Shaping a nanobody against a Comamonadaceae helix-turn-helix transcriptional regulator

How can one binder suit a surface where greasy leucines, exposed backbone and charges of both signs lie close together? This site on a helix-turn-helix transcriptional regulator from Comamonadaceae spreads that mixture across helices and loops. Every structure and outcome below is a computational prediction, and real binding may differ.

Target sequence: MQTLKPIRSLLGVTQKELGVGIECSQGNIANYESGLQSMPVHVAVRLIDFALGRGLSVTLDQVYGRDPLPELAQPAAQEQGHA

Starting nanobody: EVQLVESGGGLVQPGGSLRLSCAASGFTFDDFAMSWVRQAPGKGLEWVSYISDDGDRTNYADSVKGRFTISRDNSKNTLYLQMNSLRAEDTASYYCARGIGGPLPGGVWGQGTLVTVSS

Modelled complex:
């Protein structure tokens, strides 16, 4: 899926670190990024939850490429008392 | 050993300019978005700016828009922040961070470089 590497880049994690965070192997992450394997919806939900914990809000439509990925167009949430 | 090292801070008068650098090592720099965050004395962390992995997308906190420019040189594994028209409220320690997530546990960010804007 074309969206996963850009999302992982924004999150600042390696494939191994993302795999730990969303309970997949590094090999699964690599296969999702290359398109060799489709990401199941339950894994996509864990990705959304992991991303939110790191300050990135994404939807299922953004994860699956139906909507464009967010930019850091939401710096106000990060400015409003992030400590 | 993943490492980010900031430099270029110092004392500058209001209206002045500084250019901060962040040297990255121990990871594939061009795989990651990068950001600058700052912490004024006795205050919390404030996100300043981010830049995408290829440098094509940037954004800024409203407080620095039009005055600060983020850039990167992937061939040198270096992130930059050009700070112009500096104000007293820009006084802070400036940190570079890997990704957009801010100061999370287990995040990759440097030791900081101090910028003091004072007469």
């Amino acid at each position: 899926m074309q969206t996963l590497k850009p999302i992982r880049s924004l999150l600042g994690v390696t494939q191994k670190e993302l795999g730990v965070g969303i309970e997949c192997s590094q090999g699964n992450i690599a296969n999702y990024e290359s398109g060799l394997q489709s990401m199941p919806v339950h894994v996509a939900v864990r990705l959304i939850d992991f991303a939110l914990g790191r300050g990135l809000s994404v939807t299922l439509d953004q994860v699956y490429g139906r909507d464009p990925l967010p930019e850091l167009a939401q710096p106000a949430a990060q400015e409003q008392g992030h400590a | 050993e993943v490492q980010l090292v900031e430099s270029g801070g110092g004392l500058v008068q209001p209206g002045g300019s500084l250019r901060l650098s962040c040297a990255a090592s121990g990871f594939t720099f061009d795989d990651f978005a990068m950001s600058w965050v700052r912490q004024a004395p006795g205050k919390g962390l404030e996100w300043v700016s981010y830049i995408s992995d290829d440098g094509d997308r940037t954004n800024y906190a409203d407080s620095v828009k039009g005055r600060f420019t983020i850039s990167r040189d992937n061939s040198k594994n270096t992130l930059y922040l050009q700070m112009n028209s500096l104000r007293a409220e820009d006084t802070a320690s400036y940190y570079c961070a890997r990704g957009i997530g801010g100061p999370l546990p287990g995040g990759v960010w440097g030791q900081g470089t101090l910028v003091t804007v004072s007469s």

Numbering is sequential along each chain, not by an antibody scheme. At the start, the binder's CDR1 loop lies along the target between K5 and T14. Binder framework residue W47 and CDR2 residues Y50 and N59 gather around target L72, while CDR3 reaches target L10, G12, E17, R54, L56 and L72. Each candidate is built from and compared with the parent, the best design so far.

Q: What does G99S in CDR3 do?

A: Predicted affinity decreases sharply. Binder G99 grazes target S9 through G12, where a helix gives way to a loop, and with serine no reliable complex emerges. There may be no room for a side chain, or CDR3 may need glycine's backbone freedom.

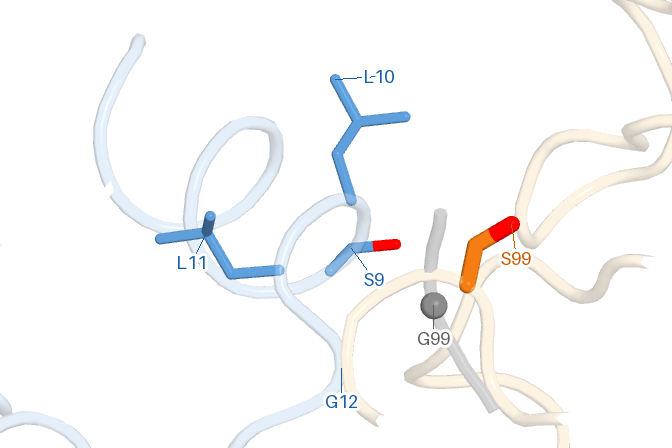
G99S laid onto the parent's pose near target S9 through G12, with the old residue gray, the new one orange and the target blue. Each close-up shows one of several predicted models, with close polar atoms joined by dashes; the text goes by what most predictions agree on, which may be fewer bonds.

Q: How does Y50M in CDR2 fare?

A: It is predicted to be helpful and becomes the parent. Tyrosine rests against target L72, whereas methionine meets target L10. The binder shifts: its W47 trades target L72 for A73, its R57 picks up target L72, and its I100 reaches target P75. A flexible, nonpolar chain plausibly settles among these leucines better than a rigid ring.

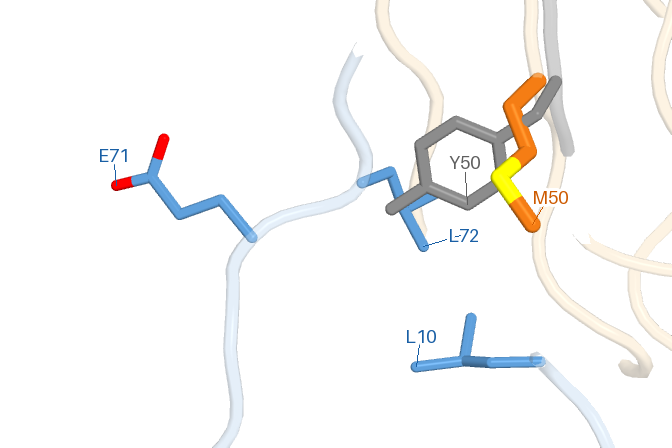
Y50M with target L10, E71 and L72.

Q: What follows from S52L and R57Y in CDR2 with I100S in CDR3?

A: The set is predicted to be very harmful, leaving no dependable pose. In the parent, S52 skims target L72, R57 leans on it, and I100 covers target L56 and P75. Serine would offer that greasy patch little, though the blame cannot be apportioned.

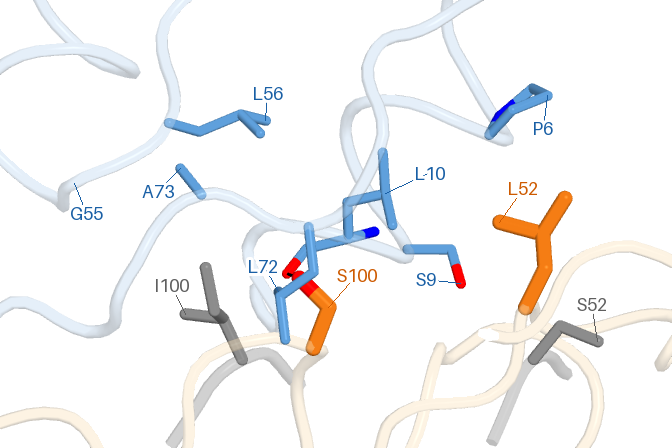
I100S and S52L with target L10, L56 and L72.

Q: What about N59D in CDR2?

A: Predicted affinity falls steeply. Aspartate still touches target L72 but loses asparagine's hydrogen bond to its backbone, and binder M50 leaves target L10. The likely cause is that a carboxylate, unlike an amide, cannot donate a hydrogen bond.

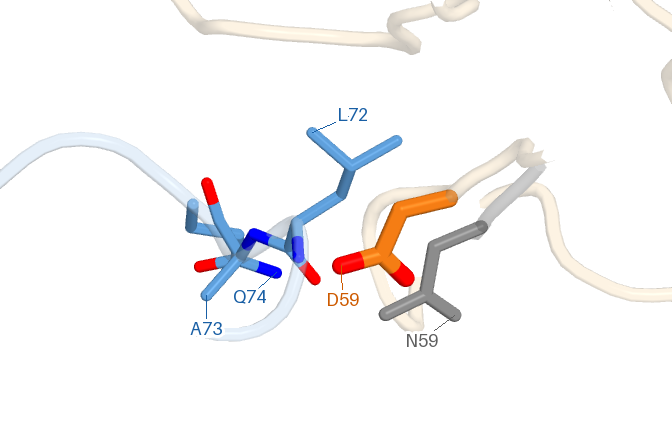
N59D with target L72, A73 and Q74.

Q: How does G99V compare with the parent?

A: It is predicted to be very harmful. The binder can no longer be placed with confidence, perhaps because branched valine cannot fit where glycine brushes target S9 through G12.

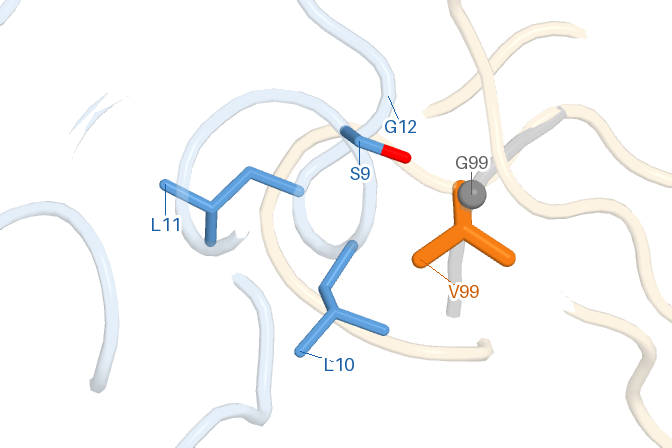
G99V on the parent's pose, beside target S9 through G12.

Q: What happens with F32W, I51F and G106A, one in each CDR?

A: Predicted affinity decreases greatly, and the pose becomes uncertain. Binder F32 lies on target G12 and V13, binder I51 only brushes target L72, and binder G106 has no lasting contact. Larger residues could crowd the interface or the nanobody itself, but their effects are not separated.

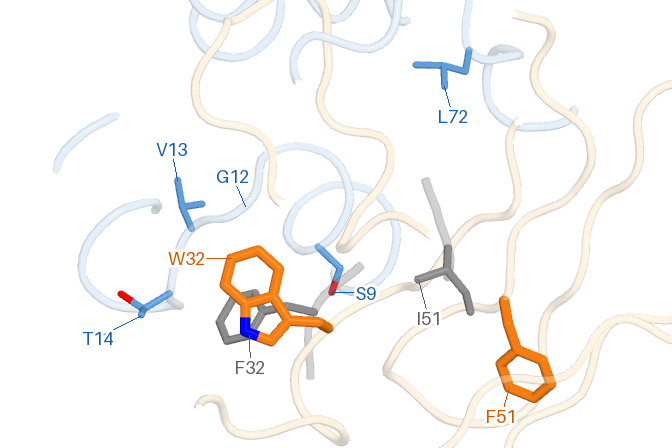
F32W and I51F with target G12, V13 and L72.

Q: What does M50Y with R57Y give?

A: The pair is predicted to be very harmful. Parent M50 contacts target L10 and parent R57 contacts target L72, but the double tyrosine finds no convincing placement. Since this candidate differs from the starting design only by R57Y, suspicion falls on that replacement.

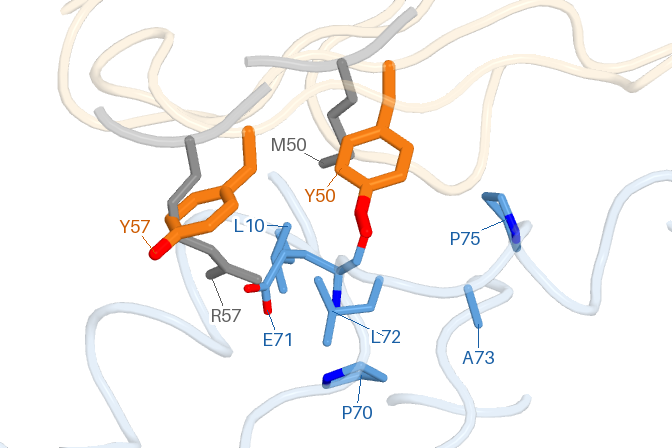
M50Y and R57Y with target L10, P70 and L72.

Q: And R57W alone?

A: A large decrease in predicted affinity results. Tryptophan keeps arginine's contact with target L72, yet binder W47 loses target A73 and binder I100 loses target P75. The bulky ring may disturb how this target loop is seated.

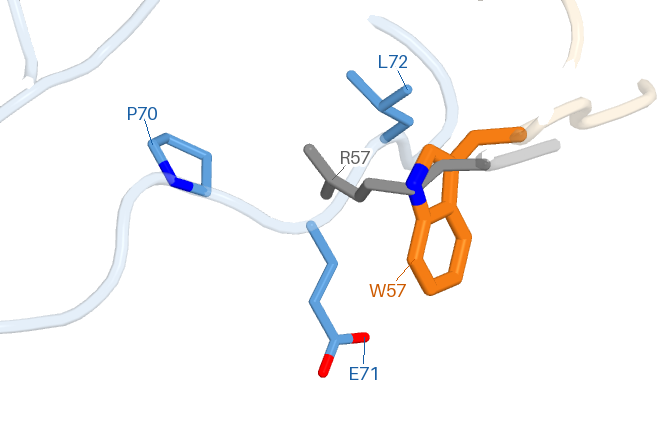
R57W with target P70, E71 and L72.

Q: What is the effect of G99T?

A: Predicted affinity drops heavily. Glycine's light touch on target S9 through G12 gives way to an unresolved complex. Polar and nonpolar replacements fare alike, suggesting a problem of space or backbone shape.

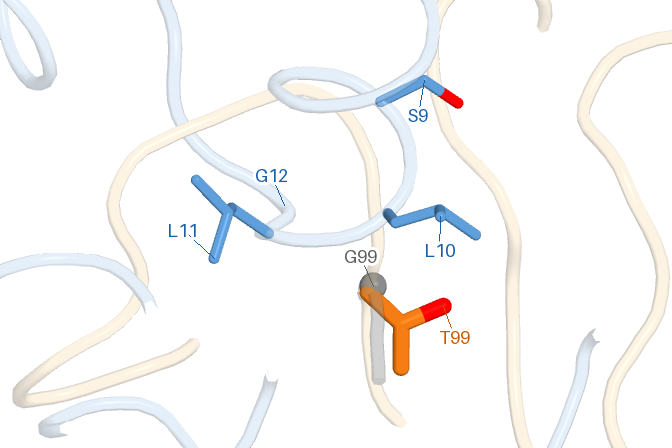
G99T on the parent's pose, near target S9 through G12.

Q: How do D31Q and F32Y in CDR1 fare alongside M50L?

A: Together they are predicted to be harmful. Binder Q31 touches target K5 but lacks aspartate's salt bridge to it, and the backbone hydrogen bond to target S9 disappears. Binder Y32 keeps phenylalanine's contacts, while binder L50 meets target L72 instead of L10. Either the lost charge pair or the altered packing could be responsible.

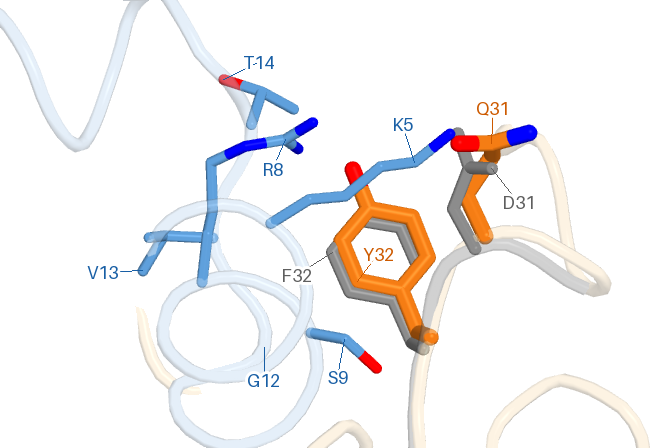
F32Y and D31Q with target K5, S9, G12 and V13.

Q: What comes of S52D in CDR2 with G101N in CDR3?

A: Predicted affinity decreases. Both positions gain contact: binder D52 settles on target L72, and binder N101 lies against target R54 and hydrogen-bonds to its backbone. Binder W47 does lose target A73, but the contacts do not clearly explain the decline.

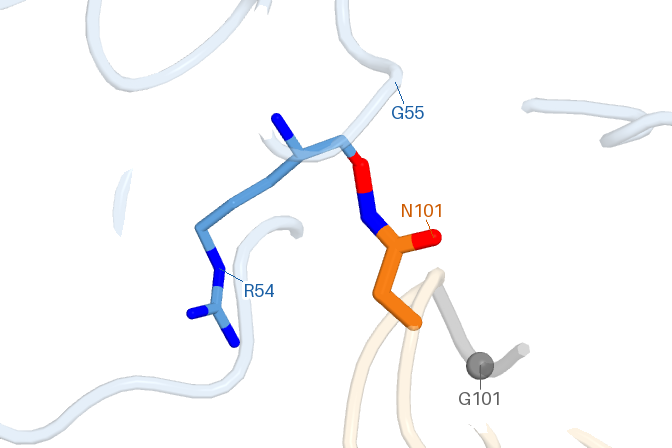
G101N with target R54 and G55.

Q: What about D56G in CDR2 with G102Y and L104R in CDR3?

A: Predicted affinity increases, and all three pass into the new parent. Binder position 102, previously without a stable partner, now spreads over target R54, G55, P75 and Q78. Binder R104 keeps leucine's contact with target R54 despite their like charges, and binder position 56 stays off the interface. Tyrosine's added surface may help, but no replacement is tested alone.

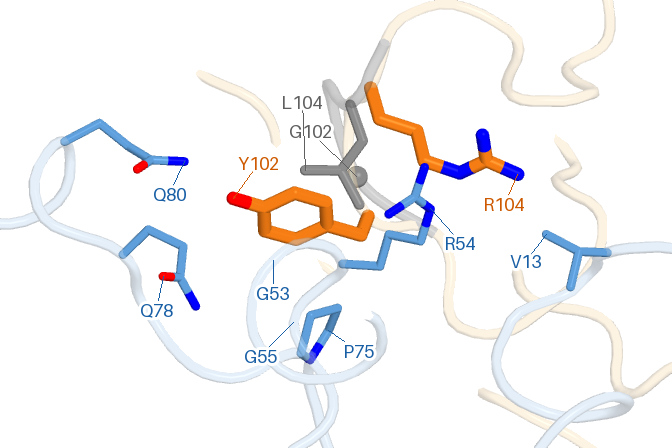
G102Y and L104R with target R54, G55, P75 and Q78.

Q: How does this parent respond to R57D and G99A?

A: They are predicted to be very harmful, with no trustworthy pose. Parent R57 now hydrogen-bonds to the backbone of target P70 besides touching L72, a role that short, acidic aspartate is unlikely to fill. Alanine also adds a methyl at the apparently intolerant binder position 99.

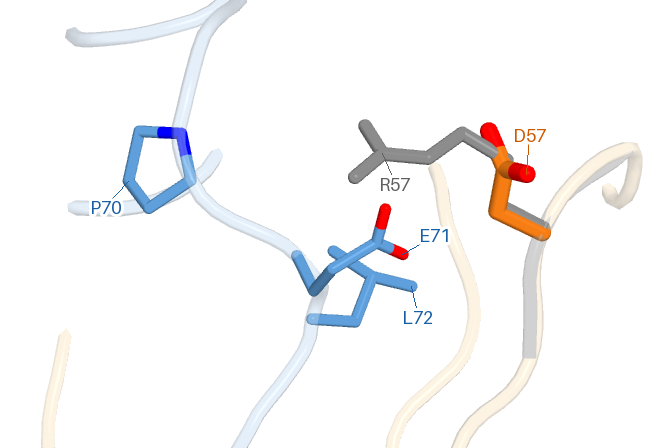
R57D on the parent's pose, beside target P70, E71 and L72.

Q: What do D31Q, R57G and Y102L do together?

A: Predicted affinity decreases greatly. Binder Q31 loses the salt bridge to target K5, binder G57 loses the bond to target P70, and binder L102 merely grazes target Q78 and H82. The pose moves, shedding packing against target L10, G55 and A73. A new hydrogen bond from binder R104 to the backbone of target G53 apparently cannot compensate.

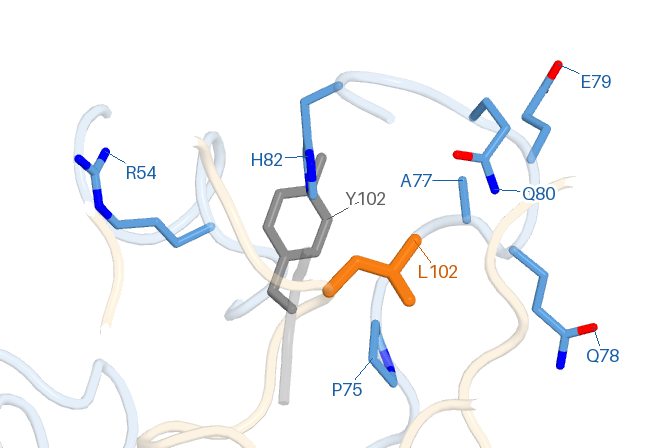
Y102L with target R54, P75, Q78 and H82.

Q: What results from N59H, R98T and Y102R?

A: This candidate is predicted to be very harmful and cannot be reliably positioned. It removes side chains that hydrogen-bond to the target backbone at L72 and G12, along with binder R98's salt bridge to target E17. Binder R102 could also repel target R54. Any of these might contribute.

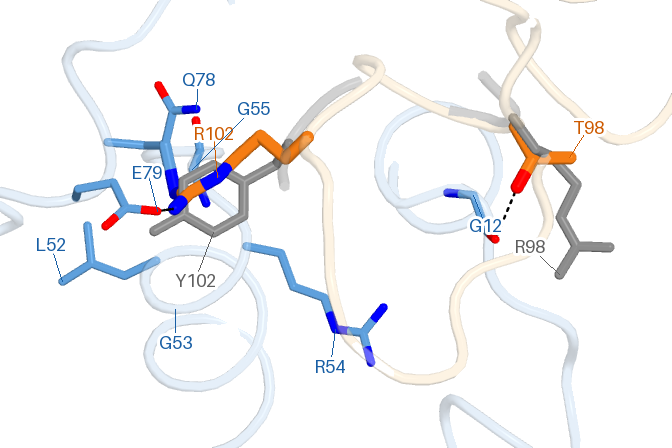
Y102R and R98T with target G12, R54 and Q78.

Q: How does T58N in CDR2 fare with Y102D?

A: The pair is predicted to be helpful and is carried forward. Binder position 58 only skims target L72, before and after. Binder D102 exchanges tyrosine's broad coverage for packing and a salt bridge with target R54. That charge match, perhaps also easing repulsion from binder R104, is the likelier explanation, though it is not isolated.

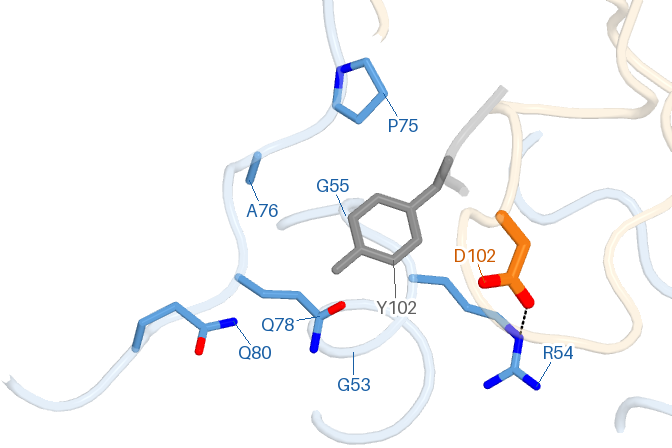
Y102D with target R54, G55, P75 and Q78.

Q: What happens with F32V, M50Y and I100V?

A: Predicted affinity falls sharply. Binder V32 keeps target G12 but loses V13 and T14. Binder V100 holds its backbone bond to target L10 and packs there instead of on L56 and P75, while binder Y50 adds target E71. The pose shifts, detaching binder R57 from target P70 and L72. New salt bridges, from binder D31 to target R8 and binder D53 to target K5, seem insufficient to offset these losses.

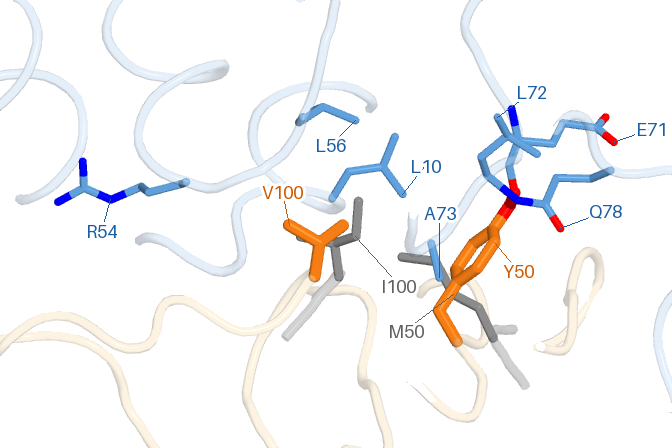
I100V and M50Y with target L10, L56, E71 and L72.

Q: What does D31E with G99S give?

A: The combination is predicted to be very harmful, yielding no credible complex. Glutamate preserves the charge that pairs with target K5, but G99S alone has the same effect on the starting design and may well suffice here.

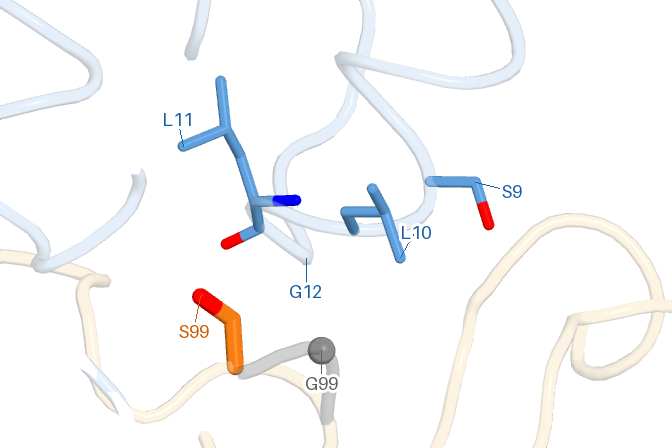
G99S on the parent's pose, alongside target S9 through G12.

Q: What is the effect of R98L in CDR3?

A: Predicted affinity decreases greatly. Leucine still rests on target G12 but can make neither arginine's hydrogen bond to that backbone nor its salt bridge with target E17. These polar links appear to be arginine's main contribution.

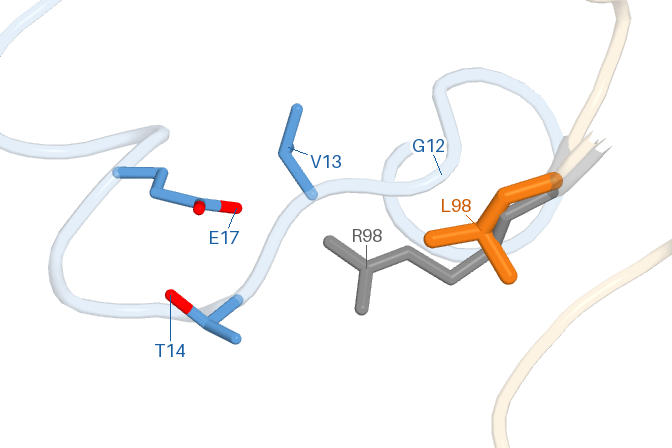
R98L with target G12, V13, T14 and E17.

The best design is the candidate made with T58N and Y102D, which differs from the start by Y50M, D56G, T58N, G102D and L104R. Its predicted affinity is far higher than the start's, although its modelled interface is only moderately confident.

Final sequence: EVQLVESGGGLVQPGGSLRLSCAASGFTFDDFAMSWVRQAPGKGLEWVSMISDDGGRNNYADSVKGRFTISRDNSKNTLYLQMNSLRAEDTASYYCARGIGDPRPGGVWGQGTLVTVSS

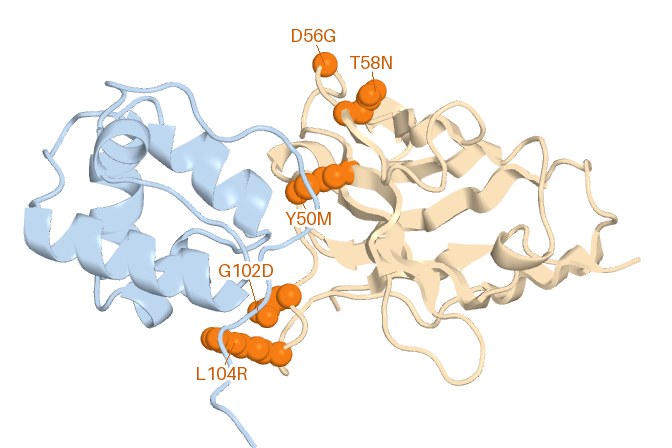
The final complex, with the target pale blue, the binder pale orange and side chains that differ from the start as orange spheres.

The predictions favor a binder that follows the target backbone closely, with A33 and I100 making backbone hydrogen bonds to target S9 and L10, and with glycine at binder position 99. They favor nonpolar packing from binder M50 on target L10 and L72, binder I100 on target L56 and P75, binder F32 on target G12 through T14, and binder W47 on target A73 through P75.

Around that core, they favor hydrogen-bond donors at binder R57 and N59, and complementary charges at binder D31, R98 and D102, facing target K5, E17 and R54 respectively. In the binder, they disfavor a side chain at 99, aromatic bulk at 57, aspartate at 59 and a nonpolar replacement at 98. Extra contacts alone do not guarantee higher predicted affinity, particularly when existing packing is lost.